# Reading a minibinder interface on a DUF86 protein

The target is a DUF86 domain-containing protein from Alphaproteobacteria.

Target sequence: MTKPHRHERWTFHLEQMVQAVNKIERYVAGMSRKEFLHDDKTIDAVIRNLEILGEATHHIPNKVRKTYKPVPWLALRHMRNFLAHEYFDVDPKVIWETVAKDLQGLKMSLKRLRRDAAQ

Starting minibinder sequence: NVEDHKKAIMLYGEAMQFFARFILLLEKEVAKGAKHAKKIKKMIKESKEEKEEAKEERKQQKVELKEAKKEEAARQ

Structure prediction before any mutation:
Amino acid sequence: MTKPHRHERWTFHLEQMVQAVNKIERYVAGMSRKEFLHDDKTIDAVIRNLEILGEATHHIPNKVRKTYKPVPWLALRHMRNFLAHEYFDVDPKVIWETVAKDLQGLKMSLKRLRRDAAQ
Amino acid sequence: NVEDHKKAIMLYGEAMQFFARFILLLEKEVAKGAKHAKKIKKMIKESKEEKEEAKEERKQQKVELKEAKKEEAARQ
Repeated sequence: MTKPHRHERWTFHLEQMVQAVNKIERYVAGMSRKEFLHDDKTIDAVIRNLEILGEATHHIPNKVRKTYKPVPWLALRHMRNFLAHEYFDVDPKVIWETVAKDLQGLKMSLKRLRRDAAQ
Repeated sequence: NVEDHKKAIMLYGEAMQFFARFILLLEKEVAKGAKHAKKIKKMIKESKEEKEEAKEERKQQKVELKEAKKEEAARQ
């Protein structure tokens, strides 16, 4: 008997991407920009989840990444590499801009991909 | 269908905005004299290419939207 979800390994990583976005949104919920910029613990937690988000892209098949373009796969991987390998201070204002302006659309695209993969 | 194409057009637009903000971040780091500027410039180039691909996909979705609307009207 074959399972109906023969691609479940990479869909686990897609779920990890969705959960990373959910965690970031939860961590910053109710925070102003000023509050975020002075909250080092929250900044670190957000950066960690942005790294998890970008690292998970390595586990999504190239065929999926090439065909599902509303997700910015390469930019997410480059963001993770920038955050993980640059040893100077990351400007938290840029982290806030990513969180405030970009993550909601990314979550919608990831959830749509998750729904499409289940079909 | 018409709604699927409209949503795809919106999502590609949001992806293009993400690329634009990330590219500006990387360009700022290069301008500040980041010690890994060559690696960052490669990231910029690759992100611009991905953005251009999203732009082309969005354009294709707009073409398909027009065709879907034409087919829908013909059935009515």

Every structure and binding effect described here is computed rather than measured.

## The central face and its rim

Does the binder mutant M43→L gain or lose affinity compared with the starting sequence, our first working design?

Result: It is predicted to lose affinity. M43, on the binder's second helix, rests against target H78. The mutant cannot be placed reliably on the target, so its contacts are unknown. Leucine is also hydrophobic, but its shorter, branched side chain may fit less well than flexible methionine. M43 stays.

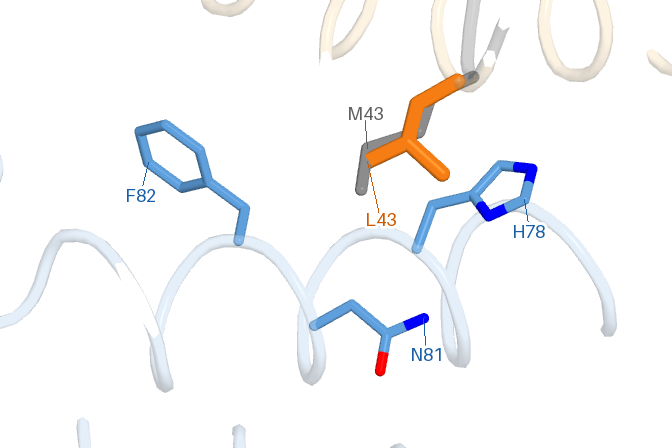
M43→L near target H78, N81 and F82, with the old side chain in gray, the new one in orange and target residues in blue. Only one of the repeated predictions is pictured each time, with dashes for its possible hydrogen bonds; the description keeps to bonds found in a majority of the models.

What is the binding outcome of K39→E?

Result: No meaningful shift is predicted. Binder K39, also on the second helix, only grazes target H85, and glutamate finds no lasting partner. Elsewhere, binder R21 loses its packing against target D102. Tolerance of a charge reversal suggests that position 39 contributes little. The edit is not kept.

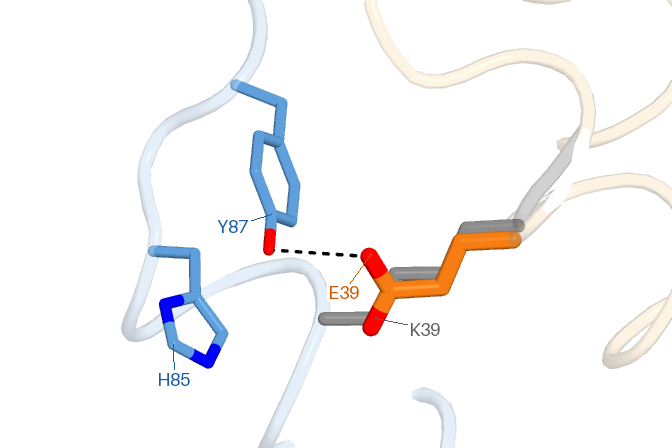
K39→E beside target H85 and Y87.

Following F18→Y/R21→Y, how does the binder compare with the working design?

Result: It is expected to bind worse. On the binder's first helix, F18 sits among target P72, A75, L76 and D102, while R21 lies against target K101 and forms a salt bridge with D102. No dependable model of the mutant complex emerges. Burying a hydroxyl at 18 or removing the charge at 21 could each be costly, and the paired edits cannot separate these explanations. Both are dropped.

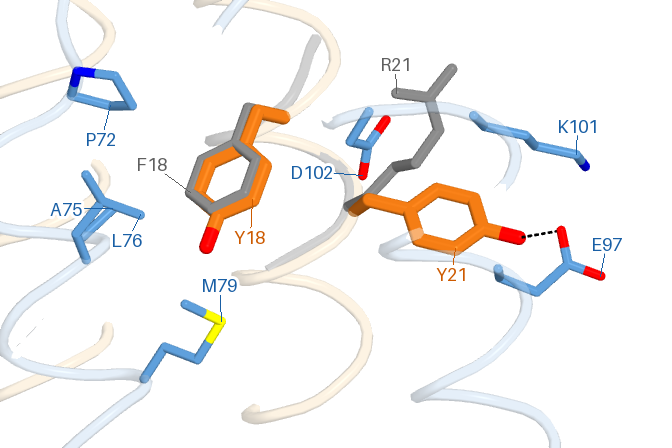
F18→Y/R21→Y with target residues including P72, A75, L76, K101 and D102.

Suppose you could order F18→M. Would it bind better or worse than the working design?

Result: Neither; predicted binding is about the same. Methionine keeps the contacts with target L76 and D102 but gives up P72 and A75, and some packing by binder R21, F22 and E50 also lapses. A flexible hydrophobic side chain seems able to stand in for the ring. With no advantage to the edit, F18 stays.

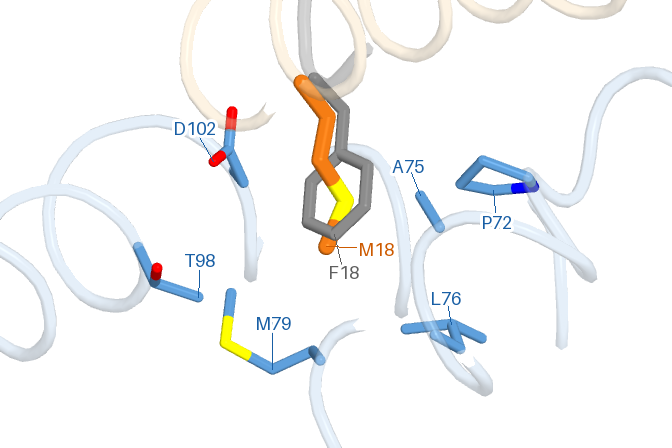
F18→M among target P72, A75, L76, M79, T98 and D102.

Does K39→N gain or lose affinity for the target?

Result: Neither; computed affinity is conserved. Lysine's faint contact with target H85 disappears, and the shorter, neutral asparagine makes no stable replacement. The positive charge again looks dispensable, and the working design is unchanged.

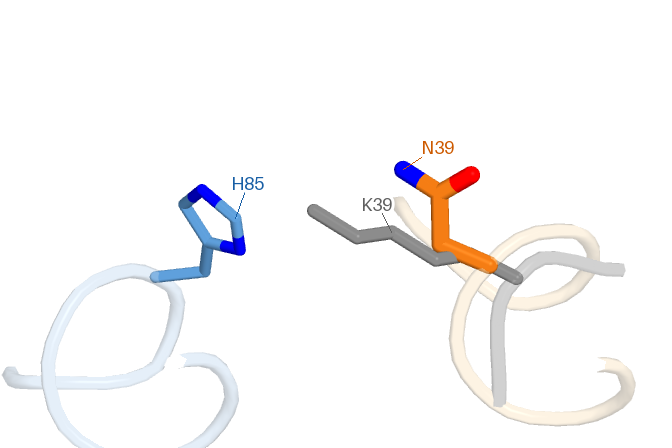
K39→N beside target H85.

What does F18→M/M43→H do to binding?

Result: A reduction is predicted. Binder F18 normally covers the target patch around P72 and L76, and M43 meets target H78, but the mutant's placement is too uncertain to read. Because F18→M alone is tolerated, suspicion falls on M43→H or on the combination. Neither leucine nor histidine appears to replace methionine well at 43. Both edits are set aside.

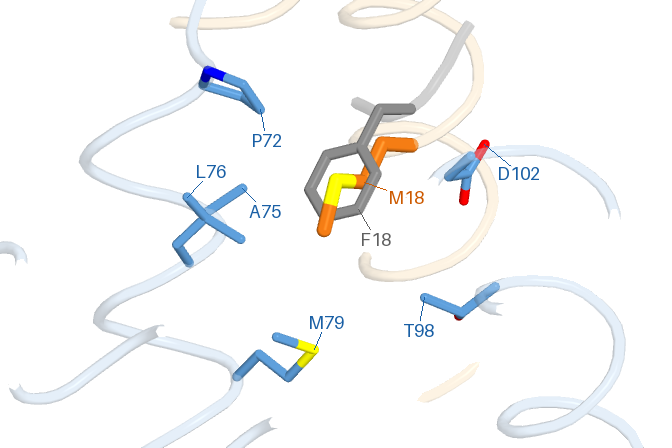
The F18→M edit of this pair, with target P72, A75, L76, M79, T98 and D102.

After K39→T, how does binding compare with that of the working design?

Result: It is predicted to be comparable. Threonine has no persistent target contact, where lysine just reaches target H85. Glutamate, asparagine and threonine thus behave alike, as one would expect at a position on the fringe of the interface. K39 remains.

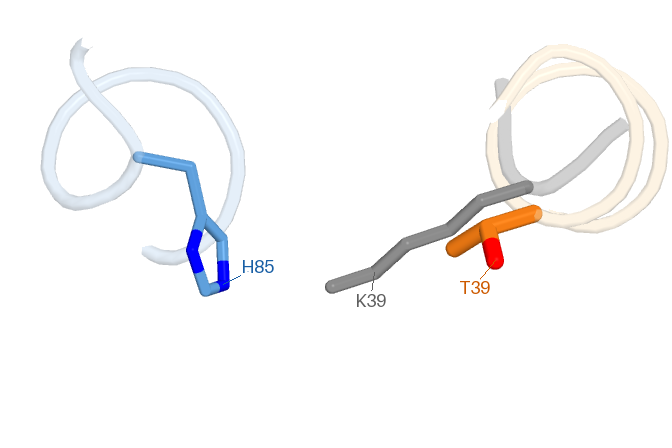
K39→T beside target H85.

Would a binder carrying D4→S hold the target better or worse?

Result: Neither; it is modelled as about the same. D4, near the start of the binder's first helix, makes only glancing contact with target R112. Serine forms a hydrogen bond to that arginine, but may simply be trading a loose charge attraction for a bond of similar worth. It is not carried forward.

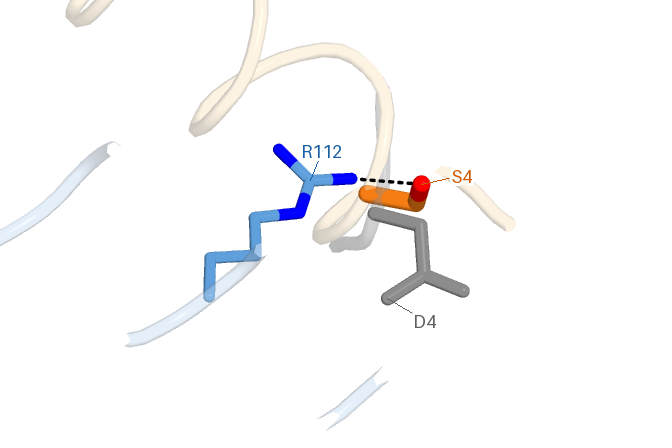
D4→S beside target R112.

## The patch around target F82

Is affinity gained or lost with L25→Y?

Result: Neither; predicted affinity holds steady. On the binder's first helix, tyrosine leans on target F82 and V94 just as leucine does, while binder R21 loses its packing on target D102. The site apparently has room for an aromatic ring without rewarding it. L25 stays.

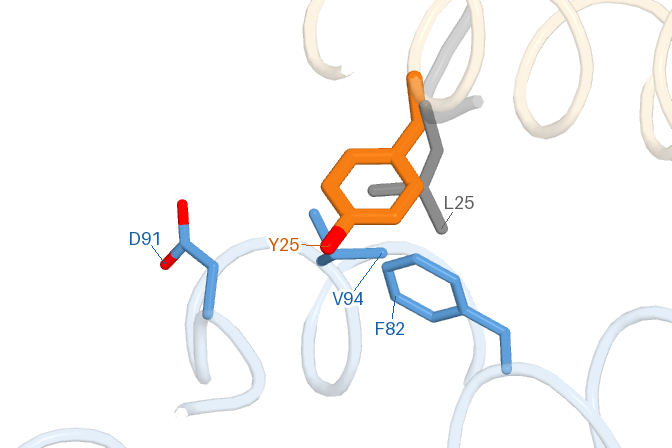
L25→Y with target F82, D91 and V94.

What is the outcome for binding of E29→A?

Result: A large improvement is predicted. Binder E29, late in the first helix, presses against target F82 and F88, whereas alanine touches only F82. New packing appears between binder R21 and target E97, binder L24 and target V94, and binder K28 and target D91, although binder E46 and E50 give up some contacts.

A carboxylate is costly to shield from water against aromatic rings, and target D89 is nearby. Replacing it with a small, helix-friendly residue plausibly lets this end of the helix settle closer. This mutant becomes the working design.

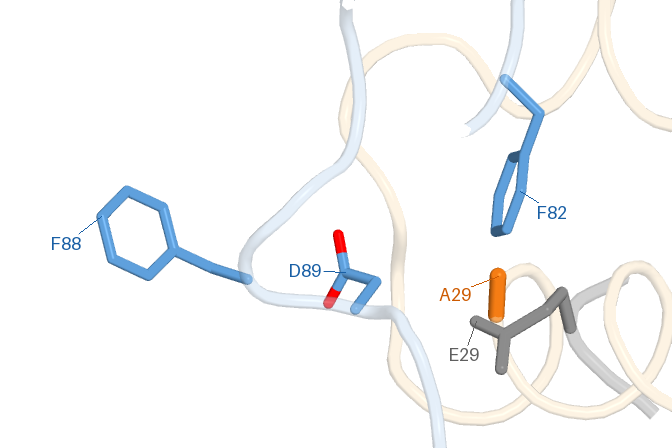
E29→A with target F82, F88 and D89.

## The flank near target R112 and K69

With A8→L added, how does the binder compare with the working design?

Result: It is predicted to bind better. A8, early in the binder's first helix, scarcely reaches target R112, while leucine packs against it. Arginine has a hydrocarbon stem beneath its charged tip, which may suit a longer nonpolar neighbor. Binder E46 regains its packing on target H78 and binder E50 its contacts with target P72 and the W73 backbone, while binder L11 leaves target P70. A8→L joins E29→A in the working design.

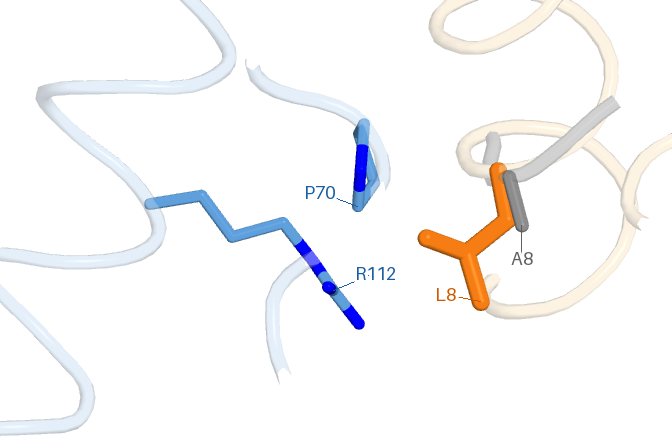
A8→L with target P70 and R112.

If you ordered E57→N, should you expect better or worse binding?

Result: Neither; the prediction is about the same. Binder E57, on the second helix, forms a salt bridge with target K69, which asparagine merely brushes. Binder E53 picks up a salt bridge to the same lysine, perhaps compensating, while binder L25, E46 and E50 shed some packing. E57 is retained.

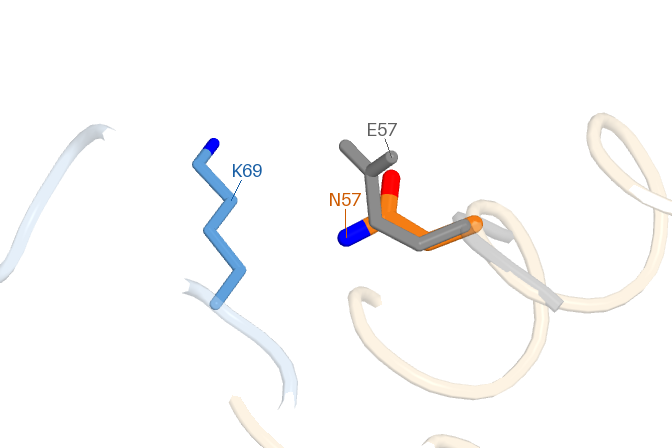
E57→N beside target K69.

Does Y12→K/Q17→M raise or lower affinity?

Result: Predicted affinity falls steeply. Binder Y12 lies against target K69 and P70. Lysine keeps only P70 and brings a positive charge near that of K69. Further along the first helix, Q17 skims target K101 and D102, and methionine skims only D102. Binder M43 gains contact with target N81. Losing the aromatic ring is a plausible cause, but neither edit is tested alone. Both are discarded.

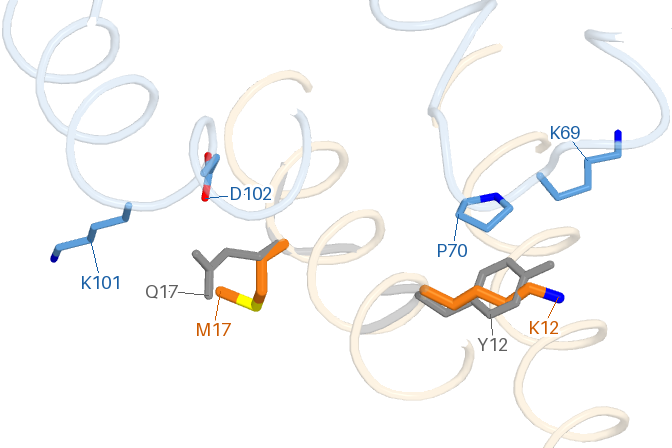
Y12→K/Q17→M with target K69, P70, K101 and D102.

## Along the binder's first helix

What happens to binding with F22→D/K32→N?

Result: A large reduction is predicted. Binder F22 nestles against target A75, H78 and M79. Aspartate keeps A75 and H78, even hydrogen bonding to the histidine, but loses M79. Binder K32 only grazes target F88 and D89, and asparagine grazes just D89. Binder R21, L25 and A34 lose some packing, while binder F18 reaches target L106. A charge in a largely nonpolar site is the likelier problem, though the pair does not isolate it. Neither edit is kept.

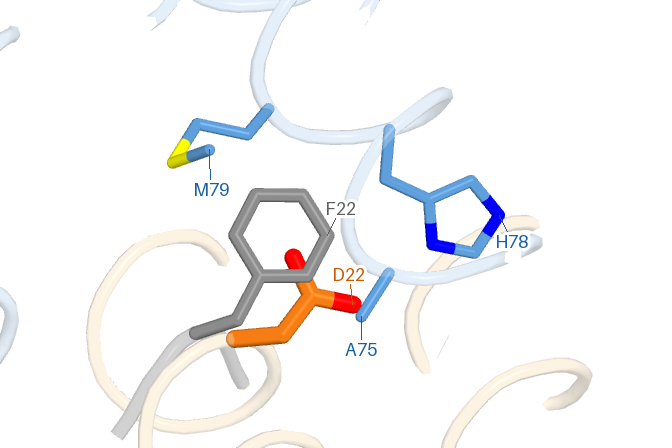
The F22→D edit of this pair, with target A75, H78 and M79.

Following Q17→R/E57→N, where does the binder stand against the working design?

Result: It is expected to bind comparably. Arginine turns the marginal contacts of binder Q17 into a salt bridge with target D102 and a hydrogen bond to the backbone of target K101. Binder R21 also gains contacts with target V94 and E97. The changes seen with E57→N alone recur, including the handover of target K69 to binder E53. Since that edit is neutral by itself, arginine seems to add little, perhaps because water competes for these polar groups. The working design is unchanged.

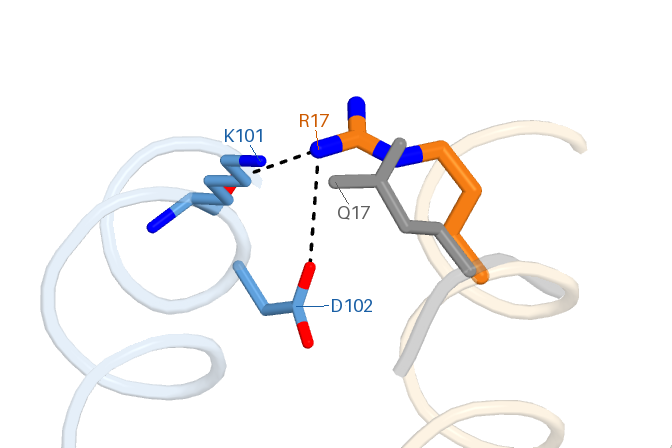
The Q17→R edit of this pair, with target K101 and D102.

Suppose K28→Q is on your order form. Does it bind better or worse than the working design?

Result: Worse; predicted binding drops. Binder K28 lies along target D91 and V94 and forms a salt bridge with D91. Glutamine still touches D91 and hydrogen bonds to it, but loses the charge pairing and the V94 contact. Binder L25 gains target V90, and binder A34 loses target D89. Lysine's positive tip and nonpolar stem appear to suit this mixed surface better, and K28 stays.

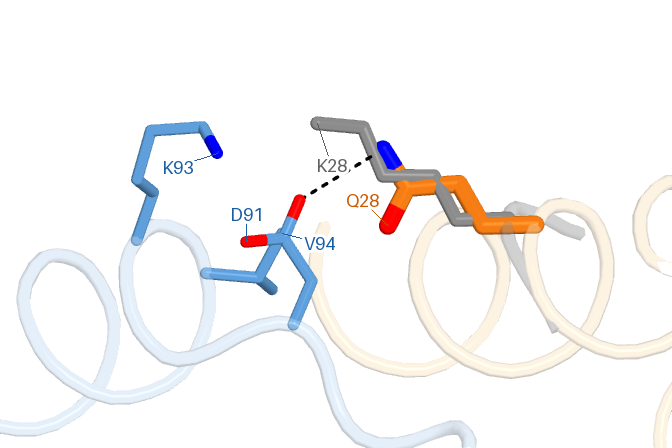
K28→Q with target D91, K93 and V94.

Does K7→E/E14→F gain or lose affinity?

Result: It is predicted to gain affinity. Binder K7 has no stable partner, whereas glutamate forms salt bridges with target R112 and R115. Binder E14 rests on target G105, and phenylalanine extends that contact to M108. An acid complements the arginines, and a ring can cover the surface that glycine leaves open, so either edit or both could be responsible. Both enter the working design.

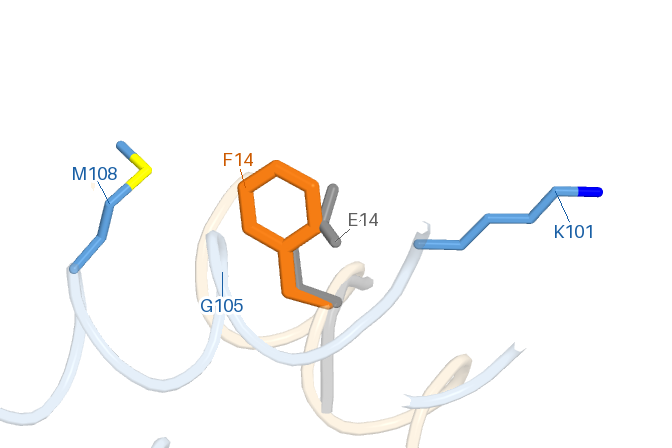
The E14→F edit of this pair, with target K101, G105 and M108.

What is the binding outcome of L11→P?

Result: The computed outcome is a reduction. Binder L11 fits against target M108, S109 and R112, while proline makes only slight contact with target P70 and S109. Proline also lacks the backbone hydrogen that a helix uses for bonding, so lost packing and a disturbed helix may both contribute. L11 stays.

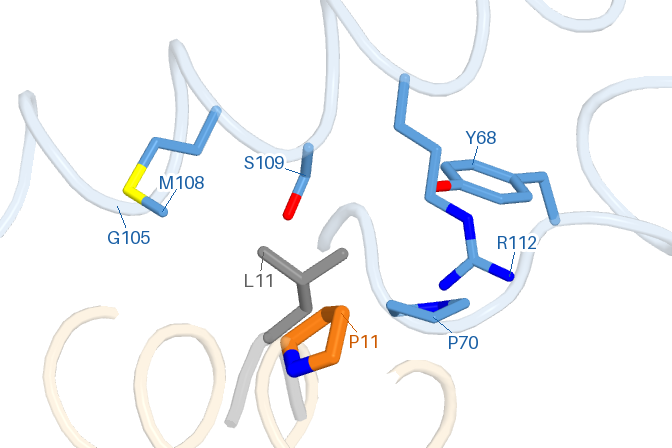
L11→P with target residues including P70, M108, S109 and R112.

Would R21→Q/L25→D bind better or worse than the working design?

Result: It is predicted to bind far worse. Binder R21 contacts target E97 and K101 and pairs with D102, while binder L25 sits among target F82, D91, V94 and I95. The mutant has no trustworthy bound arrangement, so new contacts cannot explain the result. Glutamine removes the charge for a salt bridge, and aspartate would put an acid into a hydrophobic patch beside target D91. Either could be costly, and neither is kept.

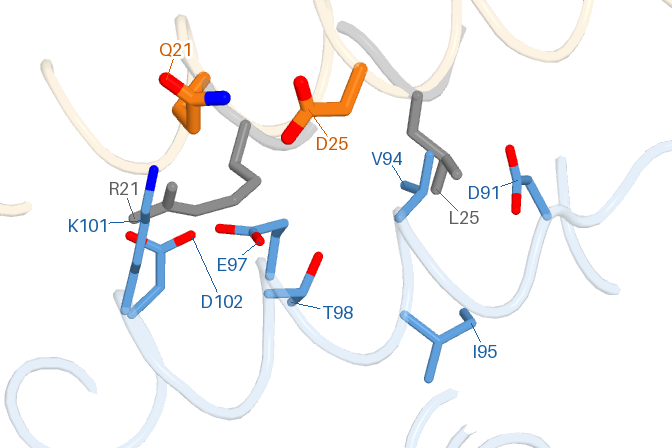
R21→Q/L25→D with target residues including D91, V94, I95, E97, K101 and D102.

## The whole interface

The best-ranked design carries K7→E/A8→L/E14→F/E29→A. It is predicted to bind far better than the starting design, and its interface is modelled with confidence.

Final sequence: NVEDHKELIMLYGFAMQFFARFILLLEKAVAKGAKHAKKIKKMIKESKEEKEEAKEERKQQKVELKEAKKEEAARQ

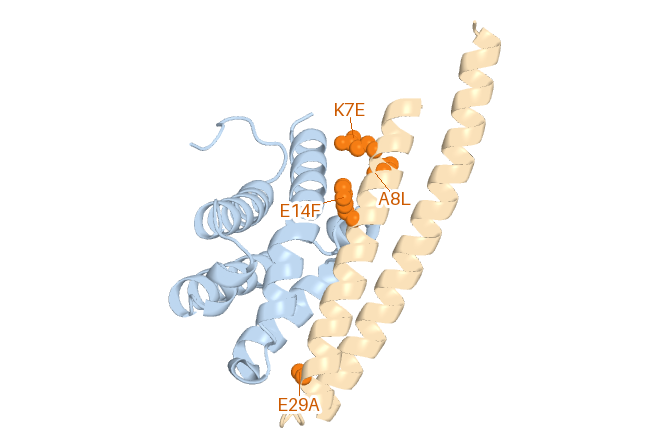
The whole final complex, with the target in pale blue, the binder in pale orange and side chains that differ from the start as orange spheres.

The predictions favor a binder whose first helix lays a long hydrophobic stripe across the target. At one end, binder L8, M10, L11 and F14 cover the target helix from G105 to R112, and Y12 lies on target K69 and P70. In the middle, binder F18, F19 and F22 meet the target surface from P72 to M79. At the other end, binder L24, L25, L26 and A29 cover the patch around target F82 and V94. Methionine is tolerated at 18 and tyrosine at 25. The clearest single-edit preferences are for small, neutral alanine over glutamate at 29 and for leucine over alanine at 8.

Around the stripe, the predictions favor complementary charges: binder K28 for target D91, binder R21 for target D102, and binder E7 for target R112 and R115. Of these, only K28 is tested alone, and support for the rings at 12, 14 and 22 likewise comes from paired edits. On the binder's second helix, methionine is preferred at 43 beside target H78, while E46 and E50 supply hydrogen bonds whose worth is untested. Binder positions 4, 39 and 57 accept the polar replacements tried.

The predictions argue against acids facing the nonpolar patches at binder positions 22, 25 and 29, against proline at 11, and against removing the charge at 28. They favor keeping the hydrophobic face continuous and the helix intact, with charged side chains placed where the target offers an opposite charge.